Researcher: The target is a zinc-dependent peptidase from Xanthomonadales, possibly a single domain of it, and the binder is a nanobody.

Target: MFSLLRRLGDALRPRPEPISDERWQAVVTACALLQPLDAPQSQRLREFCARFLADKQFVALAGAELSAQRCLLIAAQACLPVLELDYDYLRGWYQVLVYPDEFHMRNEHHDEETGVVTDVEDSRIGEAWDYGPLVLSWADIEHDLADPHSGYNVIIHEIAHKLDMRCGAANGIPPLPPGLPRSEWKRTFQQAYEAHQAAVDAGEEALLDADAAESPDEFFAHAAEAWFSNPALVAAAMPAVAELLRRLFRPGRDPASA

Starting nanobody: QVQLVESGGGLVQPGGSLRLSCAASGFALNVWNMNWVRQPPGKGLEWVSDIRRRGDITTYADSVEGRFTIIRDNDKKMVYLQMTSLKTEDTAVYYCARGSRYLILRLMLGGPVYEGQGTQVTVSS

Co-folded model of the target and the binder:
């Protein structure tokens, strides 16, 4: 029933305003992660971005500056993980909150009555929804844009959490397509997560930061952002994880050689 | 058990210098990104600086860039904050914290960001 009502609501929604060629080319130039996309992929991402900009409210907090270009840069990276899945995976939350740096996030997000996230989109009628807005530091976004293959991307990291939470629990298991068994995902990711915990405890260098050992959902988010940022490094360090991430995010790619 | 012990704070005049220390024990410092955060009187936490686990990349809040330097010595299990050209606005309790920018971000939203008692820096005539 809710799926049908959602589809009817989508059909009645005004079409998003198209993104001009000039604005799109500027975003592709500014974001290295978009440059390997082929023409069909780029056009689909552009259409997803137009939907994202229409569906999400961007709120600049604590003196952050949000131009139309910056909003599109955020949208493009936020839509990348769902490009080969379904835009509907980004539904259920309505705001993108942008701070200038991490310091301002503490001062604006705490539970004072400022009219921020909790005041604007707090309740769900008939359907439980356990994750709030997308909260971002522009300083982190800017750093990632300047070093796009570092293994870091804050927008993709947070989108991975949104995907993880769509199944009702933050346990490192995103919505999986029919060809990807849940038991295979769980076993493979659990083994890699435990191996990472052991490496951290032993003081051994690893691809992912030590905080990826804090919980299975952080491990997934770190692995996903590293995979989009530099998939070859993930394949070298964690080949079984890299293969599952490929099957989830880019299933049309051929496996490596036979 | 994880321990972070901050020291080196004190009373200093504007324009002065201090060097804060953070002694780490109970975990492998060399695989953790490390941060300094501070709490000014009557205000919430502020992120000050981080240093990546390999020590090759450091970042700073705009308010301290050019005046503060974060340093790590993994062999001695120490993190430092060298502060110069101190201003009255730098008055705060200073804490070191471990984690990537994502972990610090999430903890600053409502979790325990720091594990030590901090060290007081007071900049005053």
């Amino acid at each position: 029933m809710f799926s049908l009502l959602r589809r009817l609501g989508d059909a009645l929604r005004p079409r998003p305003e198209p993104i001009s060629d000039e604005r799109w080319q500027a975003v592709v130039t500014a974001c290295a992660l978009l440059q390997p996309l082929d023409a069909p992929q780029s056009q689909r991402l552009r259409e997803f971005c137009a939907r994202f900009l229409a569906d999400k409210q961007f709120v600049a907090l604590a003196g952050a500056e949000l131009s139309a270009q910056r909003c599109l840069l955020i949208a493009a990276q936020a839509c990348l993980p769902v490009l080969e899945l379904d835009y509907d995976y980004l539904r259920g939350w309505y705001q993108v909150l942008v701070y200038p740096d991490e310091f301002h996030m503490r001062n604006e997000h705490h539970d004072e009555e400022t009219g921020v996230v909790t005041d604007v989109e707090d309740s769900r009628i008939g359907e439980a929804w356990d994750y709030g807005p997308l909260v971002l530091s522009w300083a982190d976004i800017e750093h990632d844009l300047a070093d796009p293959h570092s293994g870091y991307n804050v927008i993709i990291h947070e989108i991975a959490h949104k995907l993880d939470m769509r199944c009702g629990a933050a346990n490192g298991i995103p919505p999986l397509p029919p060809g990807l068994p849940r038991s295979e995902w769980k076993r493979t990711f659990q083994q890699a997560y435990e191996a990472h915990q052991a490496a951290v405890d032993a003081g051994e260098e690893a691809l992912l930061d030590a905080d990826a050992a804090e919980s299975p959902d952080e491990f997934f988010a770190h692995a996903a952002e590293a995979w989009f940022s530099n998939p070859a490094l993930v394949a070298a360090a964690m080949p079984a994880v890299a293969e599952l991430l490929r099957r989830l995010f880019r299933p049309g790619r051929d496996p490596a050689s036979a | 058990q994880v321990q972070l012990v901050e020291s080196g704070g004190g009373l200093v005049q504007p324009g002065g210098s201090l060097r804060l220390s953070c002694a780490a024990s109970g975990f492998a410092l060399n695989v953790w990104n490390m941060n300094w955060v501070r709490q000014p009187p009557g205000k919430g936490l502020e992120w000050v600086s981080d240093i990546r686990r390999r020590g090759d990349i450091t970042t700073y809040a705009d308010s301290v860039e050019g005046r503060f330097t974060i340093i790590r010595d993994n062999d001695k299990k120490m993190v430092y904050l060298q502060m110069t050209s101190l201003k009255t606005e730098d008055t705060a309790v200073y804490y070191c914290a471990r984690g990537s920018r994502y972990l610090i971000l999430r903890l600053m939203l409502g979790g325990p960001v720091y594990e030590g008692q901090g060290t007081q820096v007071t900049v005053s005539s």

Where is the site?

Modeller: It spans target helices bearing Asp140, His157, Glu158, Glu218 and Glu225, and the loop from Gly203 to Asp209. Numbering runs sequentially along each chain, with no antibody scheme. All structures and binding changes here are predicted, not measured.

Researcher: What's the effect of R101H+L107I on binding?

Modeller: Neutral, as predicted, so the starting design stays. Binder Arg101 forms a salt bridge with target Asp140, whereas His101 rests against Asp140 and Tyr152. Position 107 makes no lasting contact either way. The pose shifts, and new packing of binder Leu109 against target Trp129 may offset the losses, which include binder Arg106's bridge to Glu158.

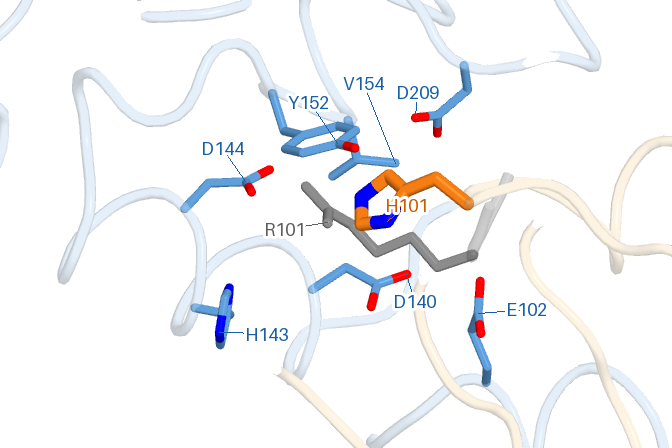
R101H near target Asp140 and Tyr152, with the old side chain gray, the new one orange and target residues blue. Dashes in these pictures mark polar contacts in a single prediction; some don't hold up in repeat predictions, and the text doesn't count them.

Researcher: Does L103K improve binding, or is it a liability?

Modeller: It improves predicted binding and becomes the running best. Binder Leu103 lies against target Asp211, while Lys103 forms a salt bridge with Glu214, which binder Trp32 now touches too. A positive charge probably suits this acidic patch better than a hydrocarbon does.

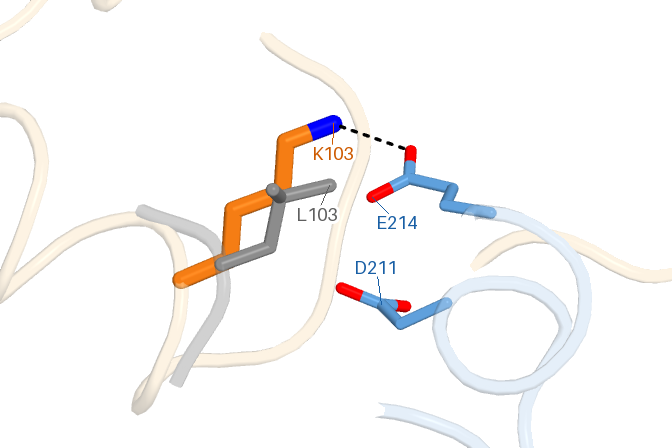
L103K beside target Asp211 and Glu214.

Researcher: Compared with the running best, does N30D+G110R bind better?

Modeller: No, predicted binding declines. Binder Asn30 hydrogen-bonds to the backbone of target Gly203, but Asp30, lacking the amide donor, only grazes it. Arg110 brushes target Asp130, where glycine has no steady contact. Either mutation could be responsible.

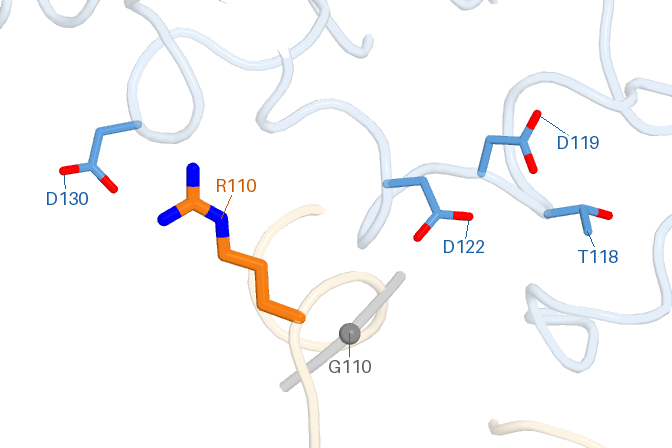
G110R near target Asp119, Asp122 and Asp130.

Researcher: Is R53F+P112R deleterious?

Modeller: Yes, it's predicted to be. Binder Arg53 pairs with target Glu205 and Asp209 and hydrogen-bonds to the backbone of Ala206 and Leu207. Phe53 merely leans on Glu205, and the pose shifts. Position 112 engages nothing in either form, so the lost polar network is the likelier cause.

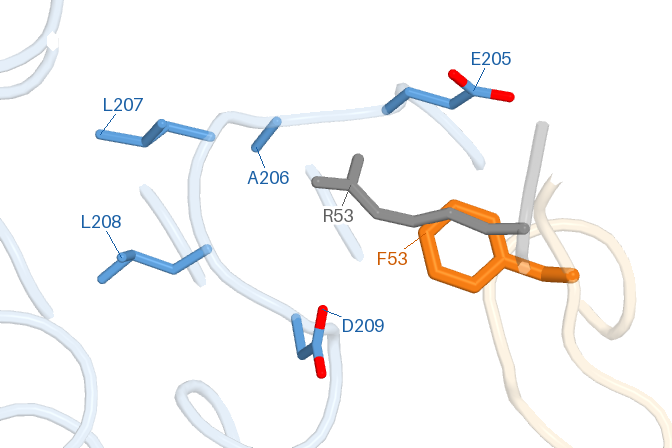
R53F beside the target loop from Glu205 to Asp209.

Researcher: What's the effect of G99N?

Modeller: Negative, in the prediction. Binder Gly99 and Asn99 both just skim target Asp211, so the contacts don't explain the decline.

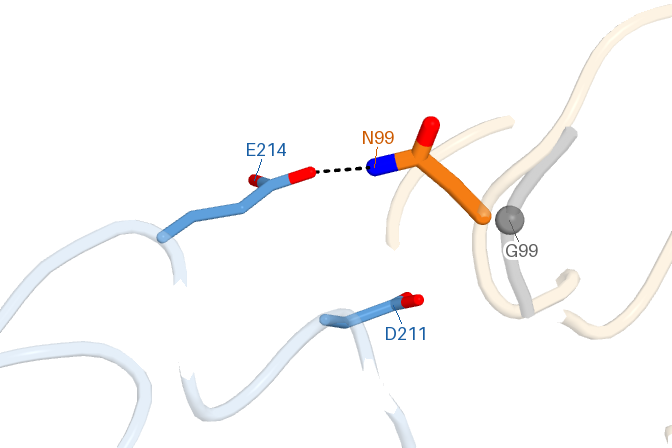
G99N near target Asp211 and Glu214.

Researcher: Is V31T+Y102R an improvement or a liability?

Modeller: A large predicted liability. Binder Thr31 keeps valine's contacts with target Val200 and Gly203 and adds a backbone hydrogen bond to Ala210. Binder Tyr102 nestles among target Tyr152, Val154, His157 and Glu225, hydrogen-bonding to Glu225 and the backbone of Asn153 and Val154. Arg102 gains a salt bridge to Glu225 but loses those backbone bonds and Tyr152, probably a poor trade.

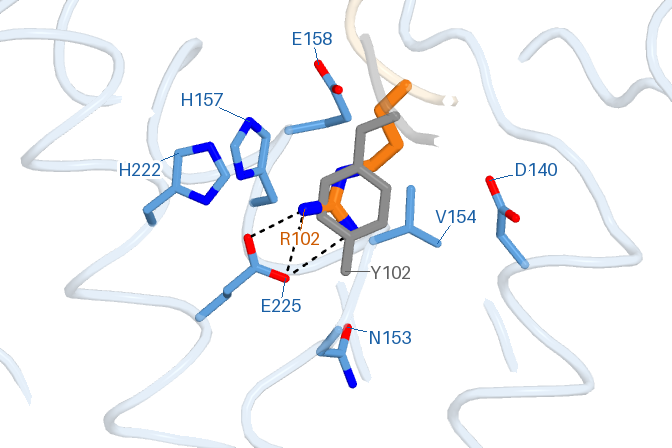
Y102R among target Val154, His157 and Glu225.

Researcher: Does R53K+G110Y improve on the running best?

Modeller: No, modelled binding declines. Binder Tyr110 finds a new contact with target Trp129, but Lys53 hardly reaches Glu205 and Ala206, and the pose moves. That loop seems to need arginine's branched hydrogen-bonding group beyond its charge, though Tyr110 may share the blame.

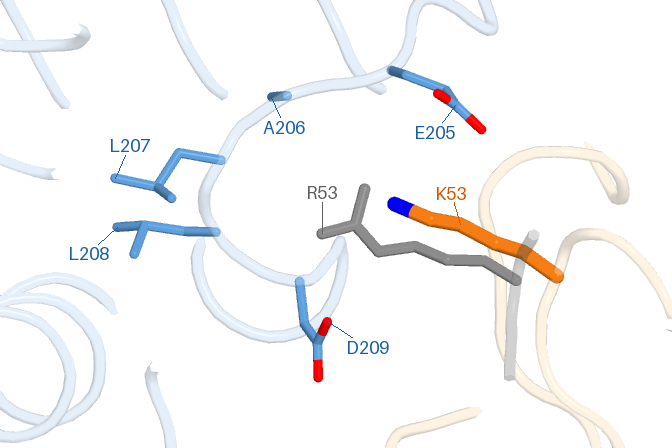
R53K beside target Glu205, Ala206 and Asp209.

Researcher: Is Y102R+G110Q deleterious?

Modeller: Yes, severely so in the prediction. Binder Gln110, like glycine, has no stable partner. Arg102 bonds with target His157 and Glu225, yet again lacks tyrosine's bonds to the target backbone. Both Arg102 variants fall far behind, which implicates that mutation without isolating it.

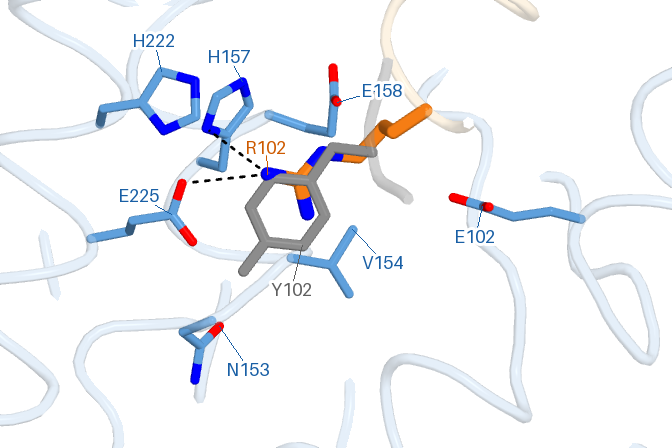
Y102R with target Asn153, Val154, His157 and Glu225.

Researcher: What does V31Y+P112H do to binding?

Modeller: The computed effect is strongly negative. Binder Val31 sits against target Val200 and Gly203, while Pro112 has no regular contact. The variant can't be placed reliably, so crowding by the larger tyrosine is only a guess.

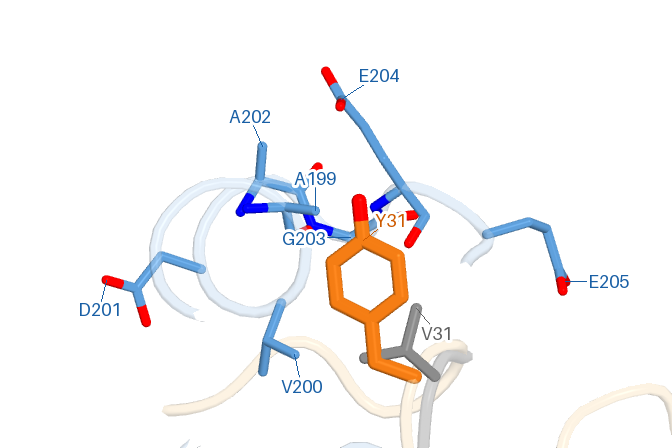
V31Y laid onto the earlier design's pose, near target Val200 and Gly203.

Researcher: Does R106I help, or is it a liability?

Modeller: It's a major liability, as modelled. Binder Arg106 forms salt bridges with target Glu158 and Glu218, whereas the short, nonpolar Ile106 holds nothing steadily. The pose shifts, and binder Trp32 leaves target Asp211 and Glu214, suggesting that the arginine anchors the wider interface.

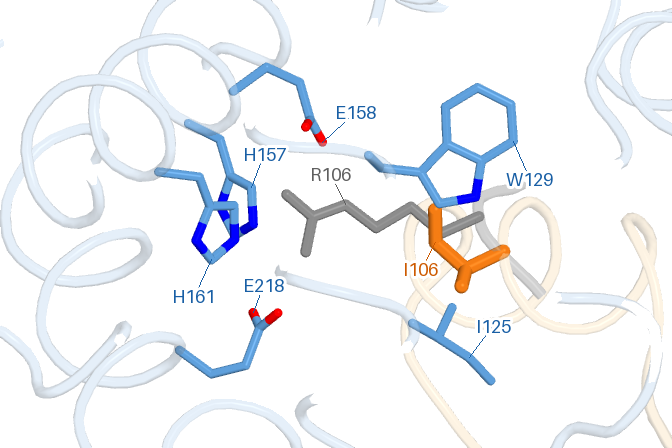
R106I near target Glu158, His161 and Glu218.

Researcher: Against the running best, does G110S bind better?

Modeller: No, it's expected to bind worse. Neither residue holds the target directly. Elsewhere, binder Ser100 loses a hydrogen bond to target Asp211, while binder Arg101 gains a bridge to target Glu102. Every variant replacing Gly110 so far declines, so the loop may need glycine's backbone freedom.

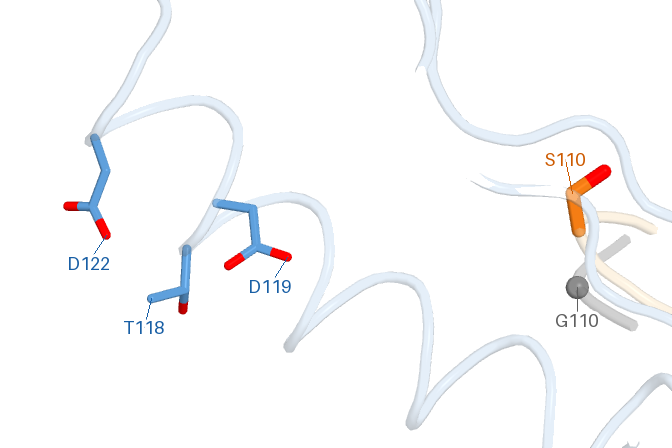
G110S near target Thr118, Asp119 and Asp122.

Researcher: Is L105R+P112K deleterious?

Modeller: No, it's predicted to be advantageous, and both mutations join L103K in the running best. Binder Arg105 keeps leucine's contact with target Phe103 and adds a salt bridge to Glu158. Lys112, like proline, makes no lasting contact. The new bridge is the plausible gain, but the mutations aren't tested apart.

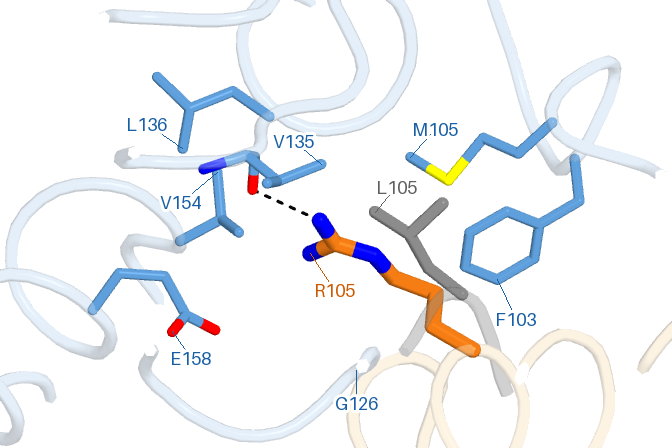
L105R beside target Phe103 and Glu158.

Researcher: What's the effect of A28V+R105Y?

Modeller: Strongly negative, by prediction. Binder Val28 settles against target Gly203, which alanine only brushes. Tyr105 touches target Met105, giving up arginine's contact with Phe103 and bridge to Glu158. That fits a preference for positive charge here, although Val28 may contribute.

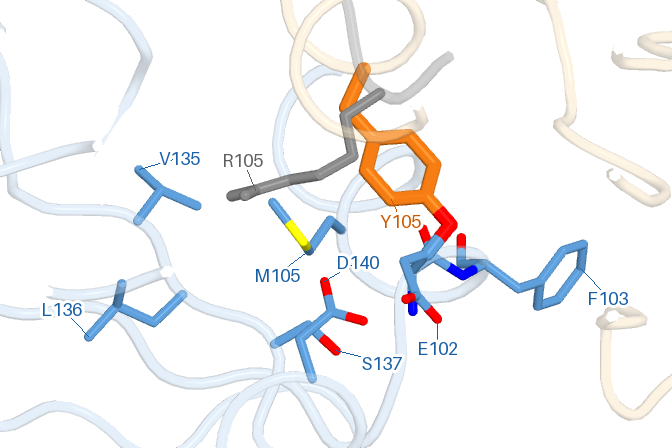
R105Y near target Phe103, Met105 and Asp140.

Researcher: Does Y102K improve binding, or is it a liability?

Modeller: It's a predicted liability. Binder Lys102 retains target Val154 and His157 but loses tyrosine's contacts with His222 and Glu225. It pairs with Glu158 while binder Arg105 loses that same partner. As with arginine, charge seems a poor substitute for tyrosine's ring and hydroxyl.

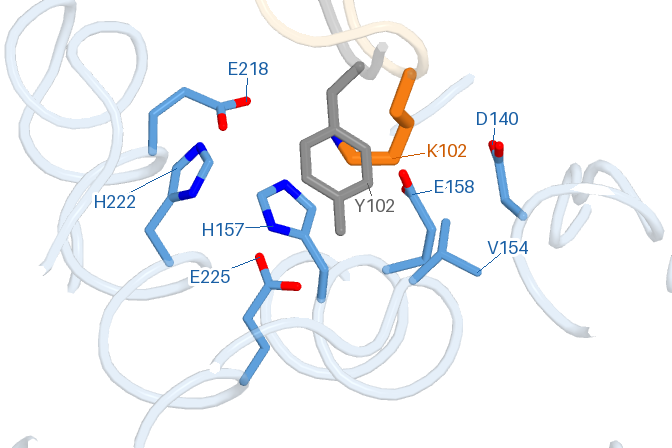
Y102K among target His157, Glu158, His222 and Glu225.

Researcher: Does R101K+L109W bind better than the running best?

Modeller: No, computed binding is on a par, and neither mutation is kept. Binder Lys101 preserves arginine's salt bridge with target Asp140. Trp109 exchanges leucine's contact with target Met105 for target Tyr99 and Val135, apparently an even trade.

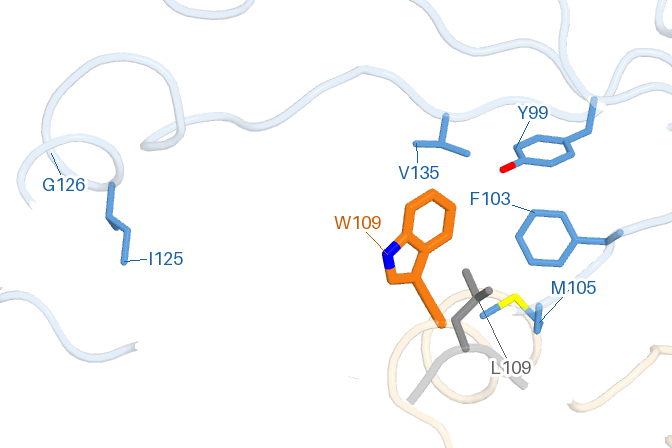
L109W near target Tyr99, Met105 and Val135.

Researcher: Is I57Y+S100N deleterious?

Modeller: No, it's advantageous in the prediction, and both mutations are kept. Binder Ser100 hydrogen-bonds to target Asp211. Asn100 retains the backbone bond, while its longer amide side chain bonds to Asp209 and His222. Binder Trp47 and Ile104 also gain contact with target Phe103. Position 57 has no steady contact before or after, so Asn100 is the likelier contributor, though it isn't tested alone.

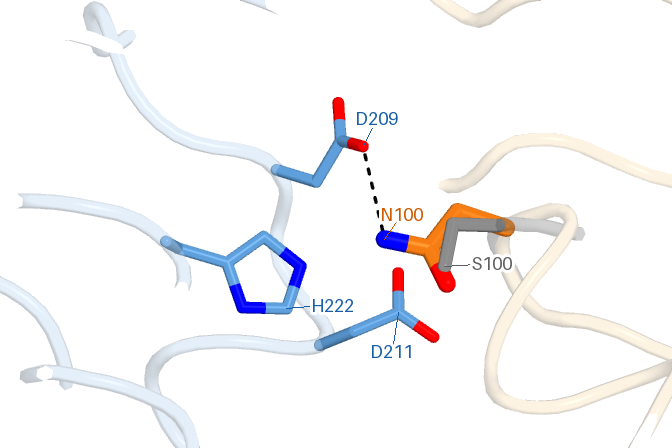
S100N beside target Asp209, Asp211 and His222.

Researcher: Which design is best overall?

Modeller: The one carrying I57Y+S100N+L103K+L105R+P112K. It's predicted to bind far better than the start, with a confidently modelled interface.

Final nanobody: QVQLVESGGGLVQPGGSLRLSCAASGFALNVWNMNWVRQPPGKGLEWVSDIRRRGDYTTYADSVEGRFTIIRDNDKKMVYLQMTSLKTEDTAVYYCARGNRYKIRRLMLGGKVYEGQGTQVTVSS

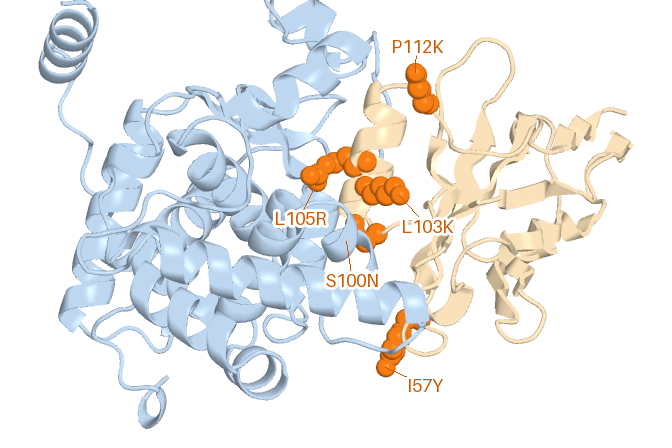
The whole final complex, with the target pale blue, the binder pale orange and side chains that differ from the start as orange spheres.

Researcher: What does this target want from a binder?

Modeller: The predictions favor long, positive side chains placed where they reach its acids. In the final design, binder Arg53 pairs with target Asp209, Lys103 with Glu214, Arg105 with Asp140 and Glu158, and Arg106 with Glu218. They also favor tyrosine at binder position 102, against target Val154, His157 and Glu225, and probably an amide at 100 and a compact side chain at 31. Binder positions 101, 107 and 109 appear more tolerant.

Adding positive charge indiscriminately isn't favored. The predictions argue against lysine or arginine at 102, isoleucine at 106, and replacing Gly99 or Gly110. With less certainty, because those mutations come paired with others, they also argue against replacing Arg53, even with lysine, or putting tyrosine at 31 or 105.